# Fitting a minibinder to the strand edge of a thioesterase

On the surface of a 4-hydroxybenzoyl-CoA thioesterase from Gammaproteobacteria, a β-strand runs beside a helix and several loops. An 87-residue minibinder covers this patch, pairing one of its own strands with the target's and resting two helices alongside. All structures and binding effects described here come from computational prediction, not from experiments.

Target sequence: MSETGTTQEETTYRVRVFYEDTDASGVVYHANYLKYLERARTCWLEAHGHSHTALAEQFGIVFTLADANLQFKAPARLDDEIEVVTRVAERRRARIIFEQTIHCKNSLLIQARFTVACVRIHDFRPCAVPEFLQKEMQ

Starting binder: GIEVEAFYDPEENSFVIKVRNLEVPDYTVYIKVSMPYLFQDIDPDSEAQIRRVMGALLLIAMLFGATPEQFEGMLRTLKRVLREHRQ

Structure prediction before any mutation:
């Protein structure tokens, strides 16, 4: 991991498309892409030594979506192997901006940008992203 | 309140659903579907297929505050966009 305050670390989450993921037309249900994207962000967090559960239990925080931009460019289909690439585009005091893409082989299928806000679990009030998480991701 | 708009974006050649929560500053969600994606997925002359895709997109938008009452208005927009941009 970078300790210099800049990071371009990407993580990849690979998914096989199974029959249950697809609609009657043979393409992945649109809402399932949100599941793939969320799982990829969770895997990114875990690759950096943290988990949603640990953050909730030890620090009383959770991340919630504050902004999203989802661009569906091409569908994934049954038996495709897709890759979700996740990186942090920007860090702010109480927010993290993720940029994510989904690819099949050389084709871009989905482009997404999510702003997640750090909030207290008990009252959902905004709070600062923990310093160890902010510093480690820079 | 929640505001929802559907429109065509010529710069990205996409059908767009925009969801905004007026009570939360900077809360804006864009769900964008490129026209090539739509034409791979649906026959623009099939009412059933157009409604299926609109329903799928509305379900995503509802995660961000849209409501089922917005279906018919967005569907009319999608039909118009498909008609205007098909071969």
């Amino acid at each position: 991991m970078s300790e210099t305050g800049t990071t371009q670390e990407e993580t990849t989450y690979r998914v096989r498309v199974f029959y249950e993921d697809t609609d009657a037309s043979g393409v992945v249900y649109h809402a399932n892409y949100l599941k793939y994207l969320e799982r990829a962000r969770t895997c990114w967090l875990e690759a950096h030594g943290h988990s949603h559960t640990a953050l909730a239990e030890q620090f009383g925080i959770v991340f919630t979506l504050a902004d999203a931009n989802l661009q569906f460019k091409a569908p994934a289909r049954l038996d495709d192997e897709i890759e979700v690439v996740t990186r942090v585009a920007e860090r702010r005091r109480a927010r993290i901006i993720f940029e994510q893409t989904i690819h099949c082989k050389n084709s871009l299928l989905i482009q997404a940008r999510f702003t997640v806000a750090c909030v207290r679990i008990h009252d959902f009030r905004p709070c600062a992203v923990p310093e160890f998480l902010q510093k480690e991701m820079q | 309140g929640i505001e929802v708009e559907a429109f065509y974006d010529p710069e990205e050649n996409s059908f767009v659903i925009k969801v905004r929560n007026l009570e939360v500053p900077d809360y804006t969600v864009y769900i964008k579907v490129s026209m090539p994606y739509l034409f791979q997925d649906i026959d623009p002359d099939s009412e059933a297929q157009i409604r299926r895709v609109m329903g799928a997109l509305l379900l995503i938008a509802m995660l961000f505050g849209a409501t089922p009452e917005q279906f018919e208005g967005m569907l009319r927009t999608l039909k118009r966009v498909l008609r205007e941009h098909r071969q």

Initially, binder residues Tyr30, Lys32 and Ser34 form backbone hydrogen bonds along target Ala68, Leu70 and Phe72, while the binder's helices gather around target His30. Every change below is in the binder. Each variant is compared with the reference, the best design up to that point.

## The surface around target Phe72

Ile31Ser decreases predicted affinity. Binder Ile31 lies against target Phe72, and with serine there is no reliable bound pose. A small polar side chain is probably poor cover for the aromatic ring.

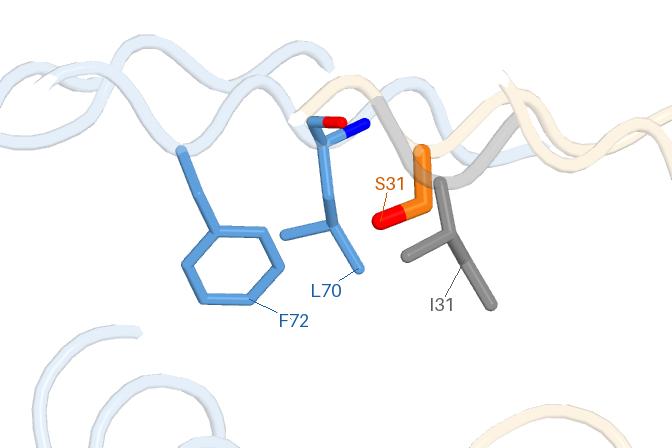
Ile31Ser overlaid on the reference pose near target Leu70 and Phe72, with the old side chain gray, the new one orange and target residues blue. Here and below, any dashes link polar atoms that lie close in one sampled model; the text follows the consensus of the predictions, so the two can differ.

Ile60Asp with Phe64Tyr is disfavored by the calculation. Binder Ile60 nestles among target His30, Ala31, Leu34 and Phe72, while Phe64, on the same binder helix, meets target Leu65. The variant cannot be placed with confidence. Burying a charge is a plausible cost, though the changes are not separated.

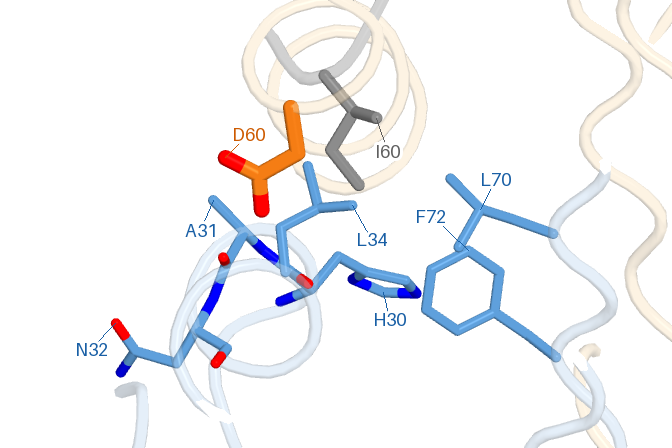
Ile60Asp overlaid on the reference pose, among target His30, Ala31, Leu34 and Phe72.

Val29Leu with Tyr37Phe leaves predicted affinity about the same. Leucine keeps valine's contact with target Ala68. Phenylalanine loses tyrosine's hydrogen bond to target His30 but still covers that residue and the stretch from Phe72 to Pro75, suggesting that the hydroxyl is dispensable. Neither change is kept.

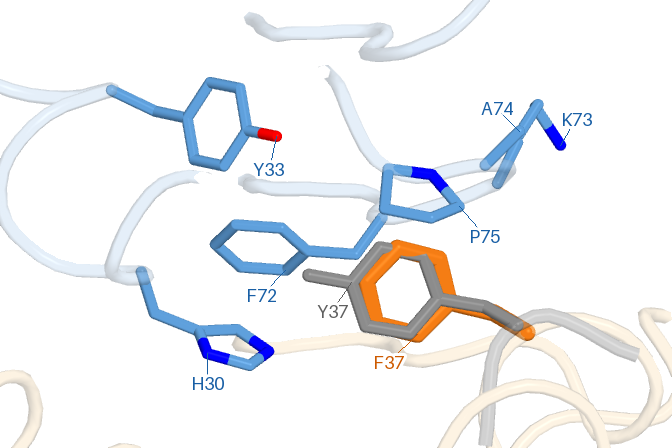
Tyr37Phe beside target His30 and Phe72 through Pro75.

## The paired strand and the region around target His30

A variant carrying Tyr30Val and Phe64Ile is expected to be a weaker binder. The original rings touch target Asn69 and Leu65, respectively. Shorter, branched side chains may fit less well, but the pose is too uncertain to show which change matters.

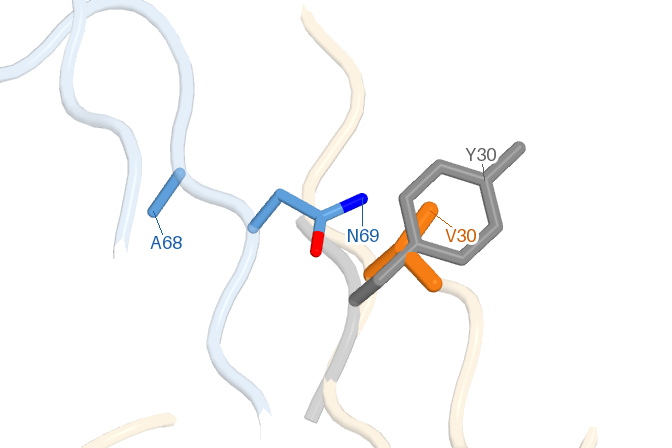
Tyr30Val next to target Ala68 and Asn69.

With Ala56Gln and Leu59Glu, predicted affinity increases greatly. Alanine simply rests against target His30, whereas glutamine hydrogen-bonds to its side chain and backbone, bonds to target Asp23 and lies against target Tyr29. Binder Glu59 grazes target Ala31, where leucine has no lasting contact. The amide, both a donor and an acceptor, looks like the main contributor, although it is not tested alone. Both changes enter the reference.

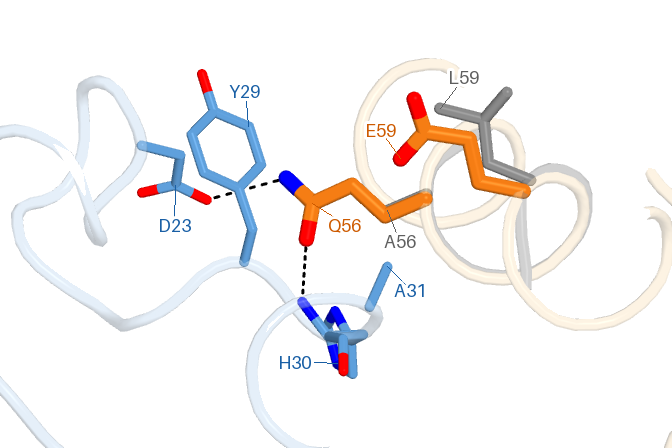
Ala56Gln and Leu59Glu with target Asp23, Tyr29, His30 and Ala31.

The calculation disfavors Tyr30Thr. Threonine preserves the backbone hydrogen bonds to target Ala68 and Leu70 but gives up tyrosine's contact with target Asn69. In this setting, that lost packing may explain the cost.

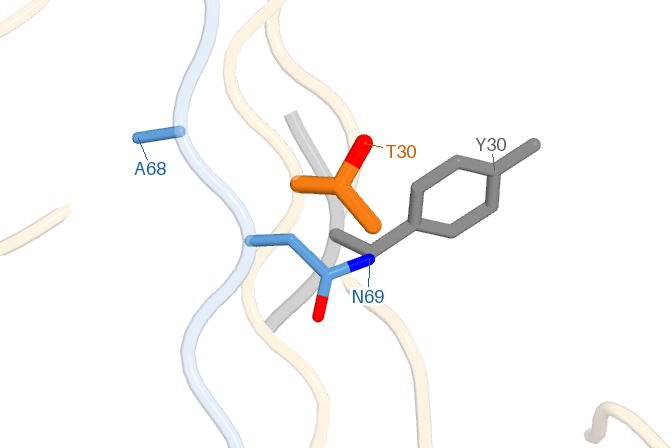
Tyr30Thr opposite target Ala68 and Asn69.

Asp41Tyr with Gln56Leu sharply decreases predicted affinity. Tyrosine settles against target Val27 and Pro75, which aspartate only skims. Leucine, however, cannot make glutamine's hydrogen bonds and retains only the contact with target Tyr29, while binder Ile31 parts from target Phe72. The lost polar network probably outweighs the added packing.

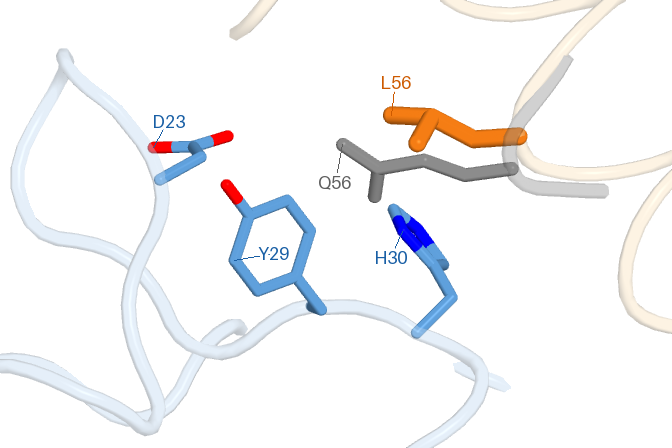
Gln56Leu near target Asp23, Tyr29 and His30.

Tyr27Lys together with Tyr30Thr is strongly favored by the calculation. Binder Tyr27 leans on target Ala66, whereas lysine only brushes it and Leu65. Next door, binder Thr28 gains a backbone hydrogen bond with target Ala66 and a hydrogen bond to target Asp67. Binder Thr30 now touches target Asn69, and binder Ile60 reaches target Leu70.

Because Tyr30Thr alone is disfavored against the same reference, the gain depends on Tyr27Lys, by itself or in combination. Removing the bulky ring may let the strands pair over a longer stretch. Both changes are carried forward.

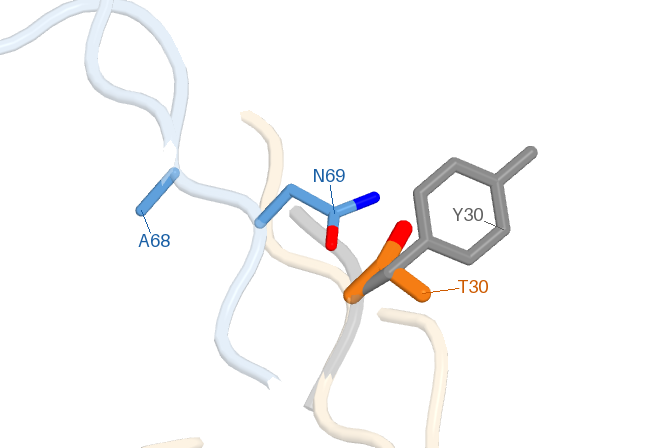
Tyr30Thr alongside target Ala68 and Asn69.

## Where the binder's helices meet the target

Arg52Leu with Phe64Ser is expected to give a much weaker binder. In the reference, binder Arg52 only skims the target loop at Asp23, while binder Phe64 sits against target Leu65 and Ala68. No dependable pose emerges. Losing the ring's hydrophobic cover is the likelier cause, though either change could contribute.

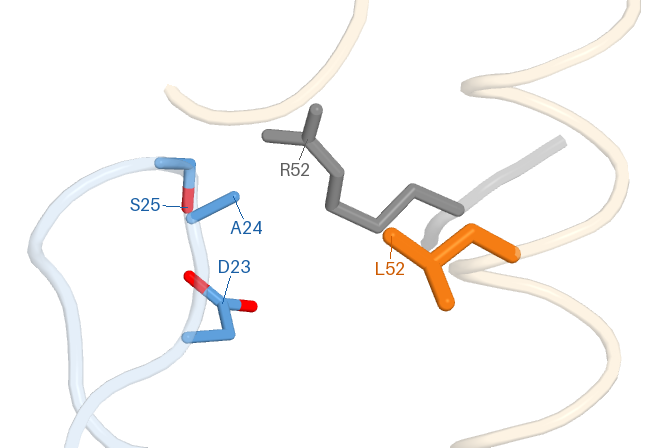
Arg52Leu by target Asp23, Ala24 and Ser25.

Predicted affinity decreases steeply with Ile31Trp and Ile60Val. Both isoleucines contact target Phe72, one from the binder's strand and one from a helix. Tryptophan may crowd this shared space while valine underfills it, but the variant's placement is too uncertain to confirm either idea.

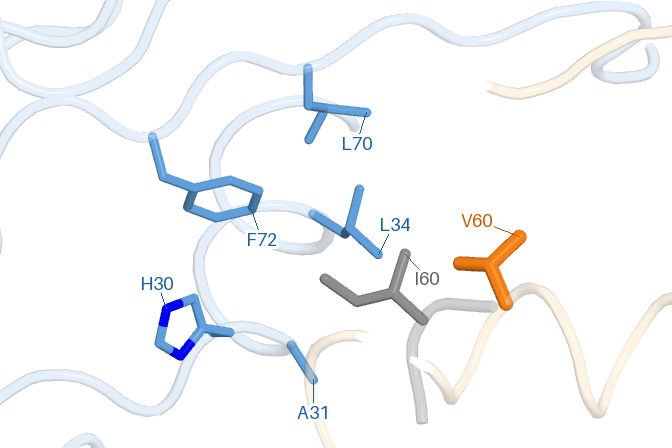
Ile60Val among target His30, Ala31, Leu34, Leu70 and Phe72.

Tyr37Val is disfavored by the calculation. Tyrosine spans target His30 and Phe72 through Pro75, whereas valine touches only target Lys73. It appears too short to bridge the target's helix and loop.

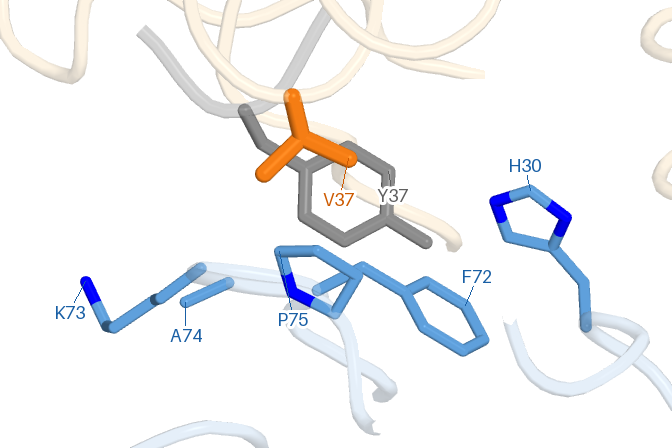
Tyr37Val facing target His30 and Phe72 through Pro75.

Asp41Ile increases predicted affinity. Aspartate makes only glancing contact with target Ser25, Val27 and His30, while isoleucine fits against target Val27 and Pro75. These nonpolar side chains probably suit a hydrocarbon neighbor better than a carboxylate. Tyrosine reaches them too, but in that earlier variant Gln56Leu may mask any benefit. Asp41Ile joins the reference.

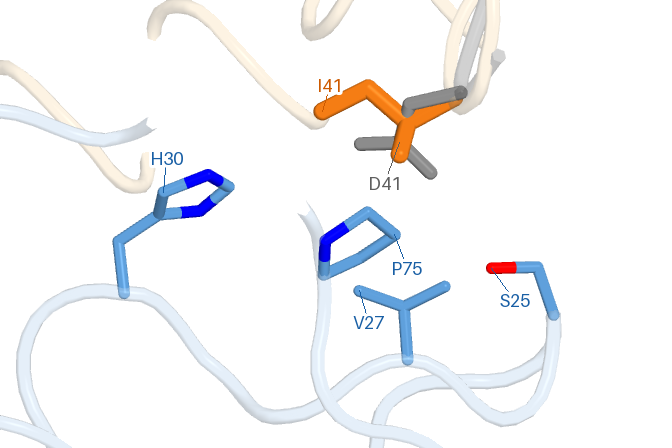
Asp41Ile with target Ser25, Val27, His30 and Pro75.

Tyr37Met makes little difference to predicted affinity. Methionine covers the same target residues as tyrosine, without the hydrogen bond to target His30. Elsewhere, binder Ser34 gains a hydrogen bond to the backbone of target Lys73, and binder Ile60 loses touch with target Leu70. Reach and nonpolar bulk seem to matter more here than aromaticity. The reference keeps tyrosine.

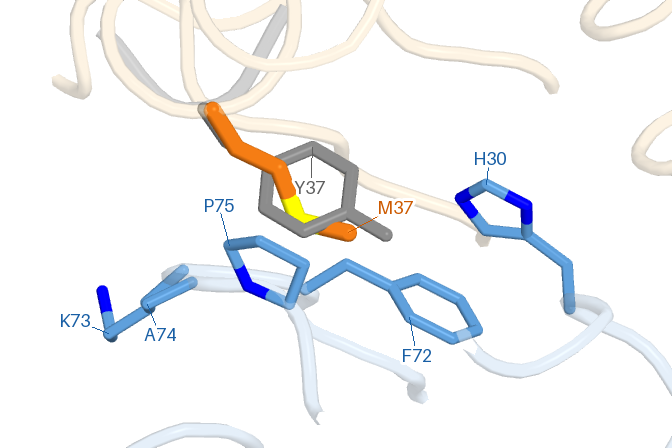
Tyr37Met beside target His30 and Phe72 through Pro75.

The Ile60Tyr variant is expected to be a far weaker binder. Tyrosine still meets target Leu34, Leu70 and Phe72, but no longer His30 or Ala31. Binder Thr28 also loses its backbone bond to target Ala66, and binder Glu59 and Phe64 leave target Ala31 and Ala68, respectively. Such scattered losses suggest that the larger side chain wedges the surfaces apart.

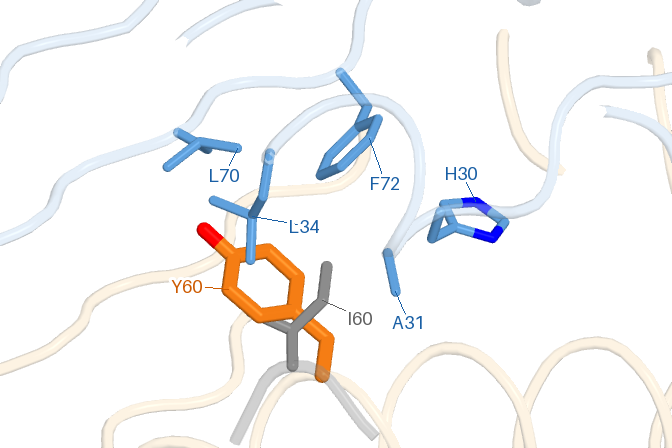
Ile60Tyr amid target His30, Ala31, Leu34, Leu70 and Phe72.

## Across the rim and center of the interface

The calculation strongly disfavors Glu12His with Gln56Ile. In a binder loop, histidine gives up only a faint contact with target Gln71. Isoleucine stays against target Tyr29 and His30 but lacks glutamine's hydrogen bonds. Binder Arg52 also loses its packing against target Asp23, and binder Glu59 and Ile60 lose theirs against target Ala31. As with leucine, nonpolar contact seems a poor substitute for the amide.

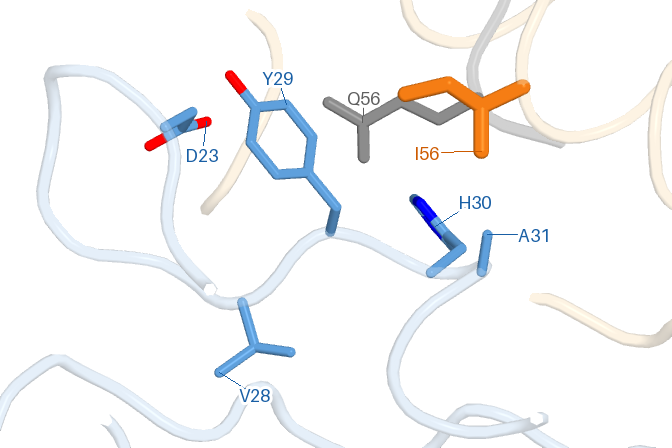
Gln56Ile near target Asp23, Tyr29, His30 and Ala31.

With Thr28Asn, predicted affinity holds roughly steady. The hydrogen bond to target Asp67 disappears, but backbone pairing with target Ala66 and Ala68 persists, so the main chain probably does most of the work here. Threonine stays in the reference.

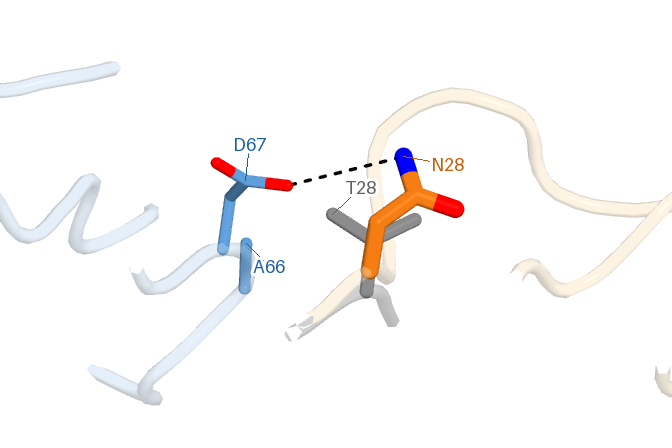
Thr28Asn opposite target Ala66 and Asp67.

Tyr37Ala with Phe64Ile decreases predicted affinity. Alanine, like valine, reaches only target Lys73, and isoleucine fails to maintain phenylalanine's contacts with target Leu65 and Ala68. Binder Ile60 also parts from target Leu70. A new hydrogen bond from binder Ser34 to the backbone of target Lys73 apparently cannot offset the lost packing.

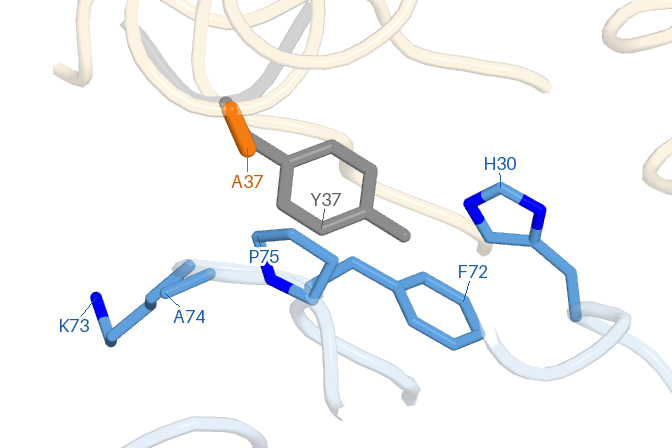
Tyr37Ala with target His30 and Phe72 through Pro75.

Glu12Asp with Arg52Pro is expected to bind about as well as the reference. Neither new residue holds a target contact, so the light touch on target Gln71 and arginine's packing against target Asp23 both appear expendable. Proline often disrupts helices, and the contacts do not explain why it is tolerated here. Neither change is adopted.

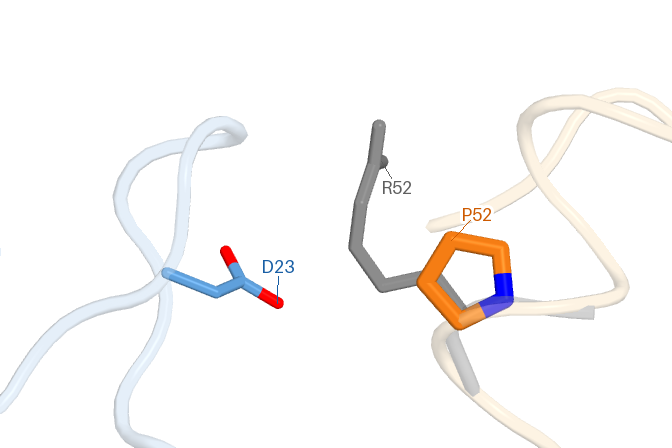
Arg52Pro beside target Asp23.

Ile60Arg with Phe64Tyr brings a large decrease in predicted affinity. Both positions lose their steady hold on the target. Binder Gln56 also loses its bonds to target Asp23 and the His30 backbone, and binder Arg52 leaves target Asp23. A salt bridge forms between binder Asp26 and target Arg95 without making up the difference. A long, charged side chain likely suits this largely nonpolar pocket poorly, though tyrosine may share the cost.

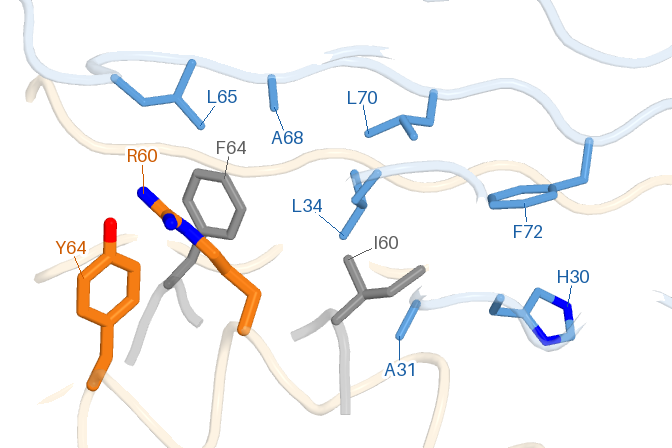
Ile60Arg and Phe64Tyr with target His30, Ala31, Leu34, Leu65, Ala68, Leu70 and Phe72.

## The whole interface

The best design overall is the Asp41Ile variant, which also carries Tyr27Lys, Tyr30Thr, Ala56Gln and Leu59Glu. It is expected to be a much stronger binder than the start, and its interface is predicted with confidence.

Final binder: GIEVEAFYDPEENSFVIKVRNLEVPDKTVTIKVSMPYLFQIIDPDSEAQIRRVMGQLLEIAMLFGATPEQFEGMLRTLKRVLREHRQ

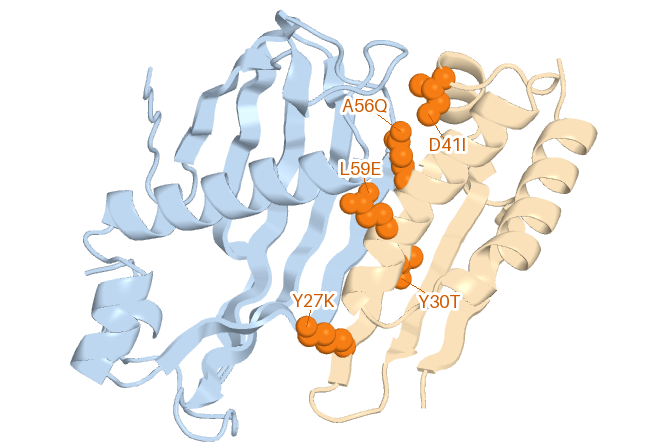
The final complex, with the target pale blue, the binder pale orange and side chains that differ from the start as orange spheres.

The predictions favor a binder whose positions 28, 30, 32 and 34 pair through their backbone with the target strand from Ala66 to Phe72. Along that binder strand, Lys27 and Thr30 together are preferred to two tyrosines.

Beside the strands, the calculation favors closely fitted nonpolar side chains: isoleucine at binder positions 31 and 60 around target Phe72, an aromatic residue or methionine at 37, and isoleucine at 41 against target Val27 and Pro75. Binder Gln56 supplies hydrogen bonds to target Asp23 and His30, and binder Phe64 covers target Leu65 and Ala68. Both look worth keeping, although the evidence for each comes from paired changes.

Binder positions 12 and 52 appear more forgiving. The predictions argue against a short side chain at 37, serine at 31, a nonpolar replacement at 56, and a charge or bulky ring at 60.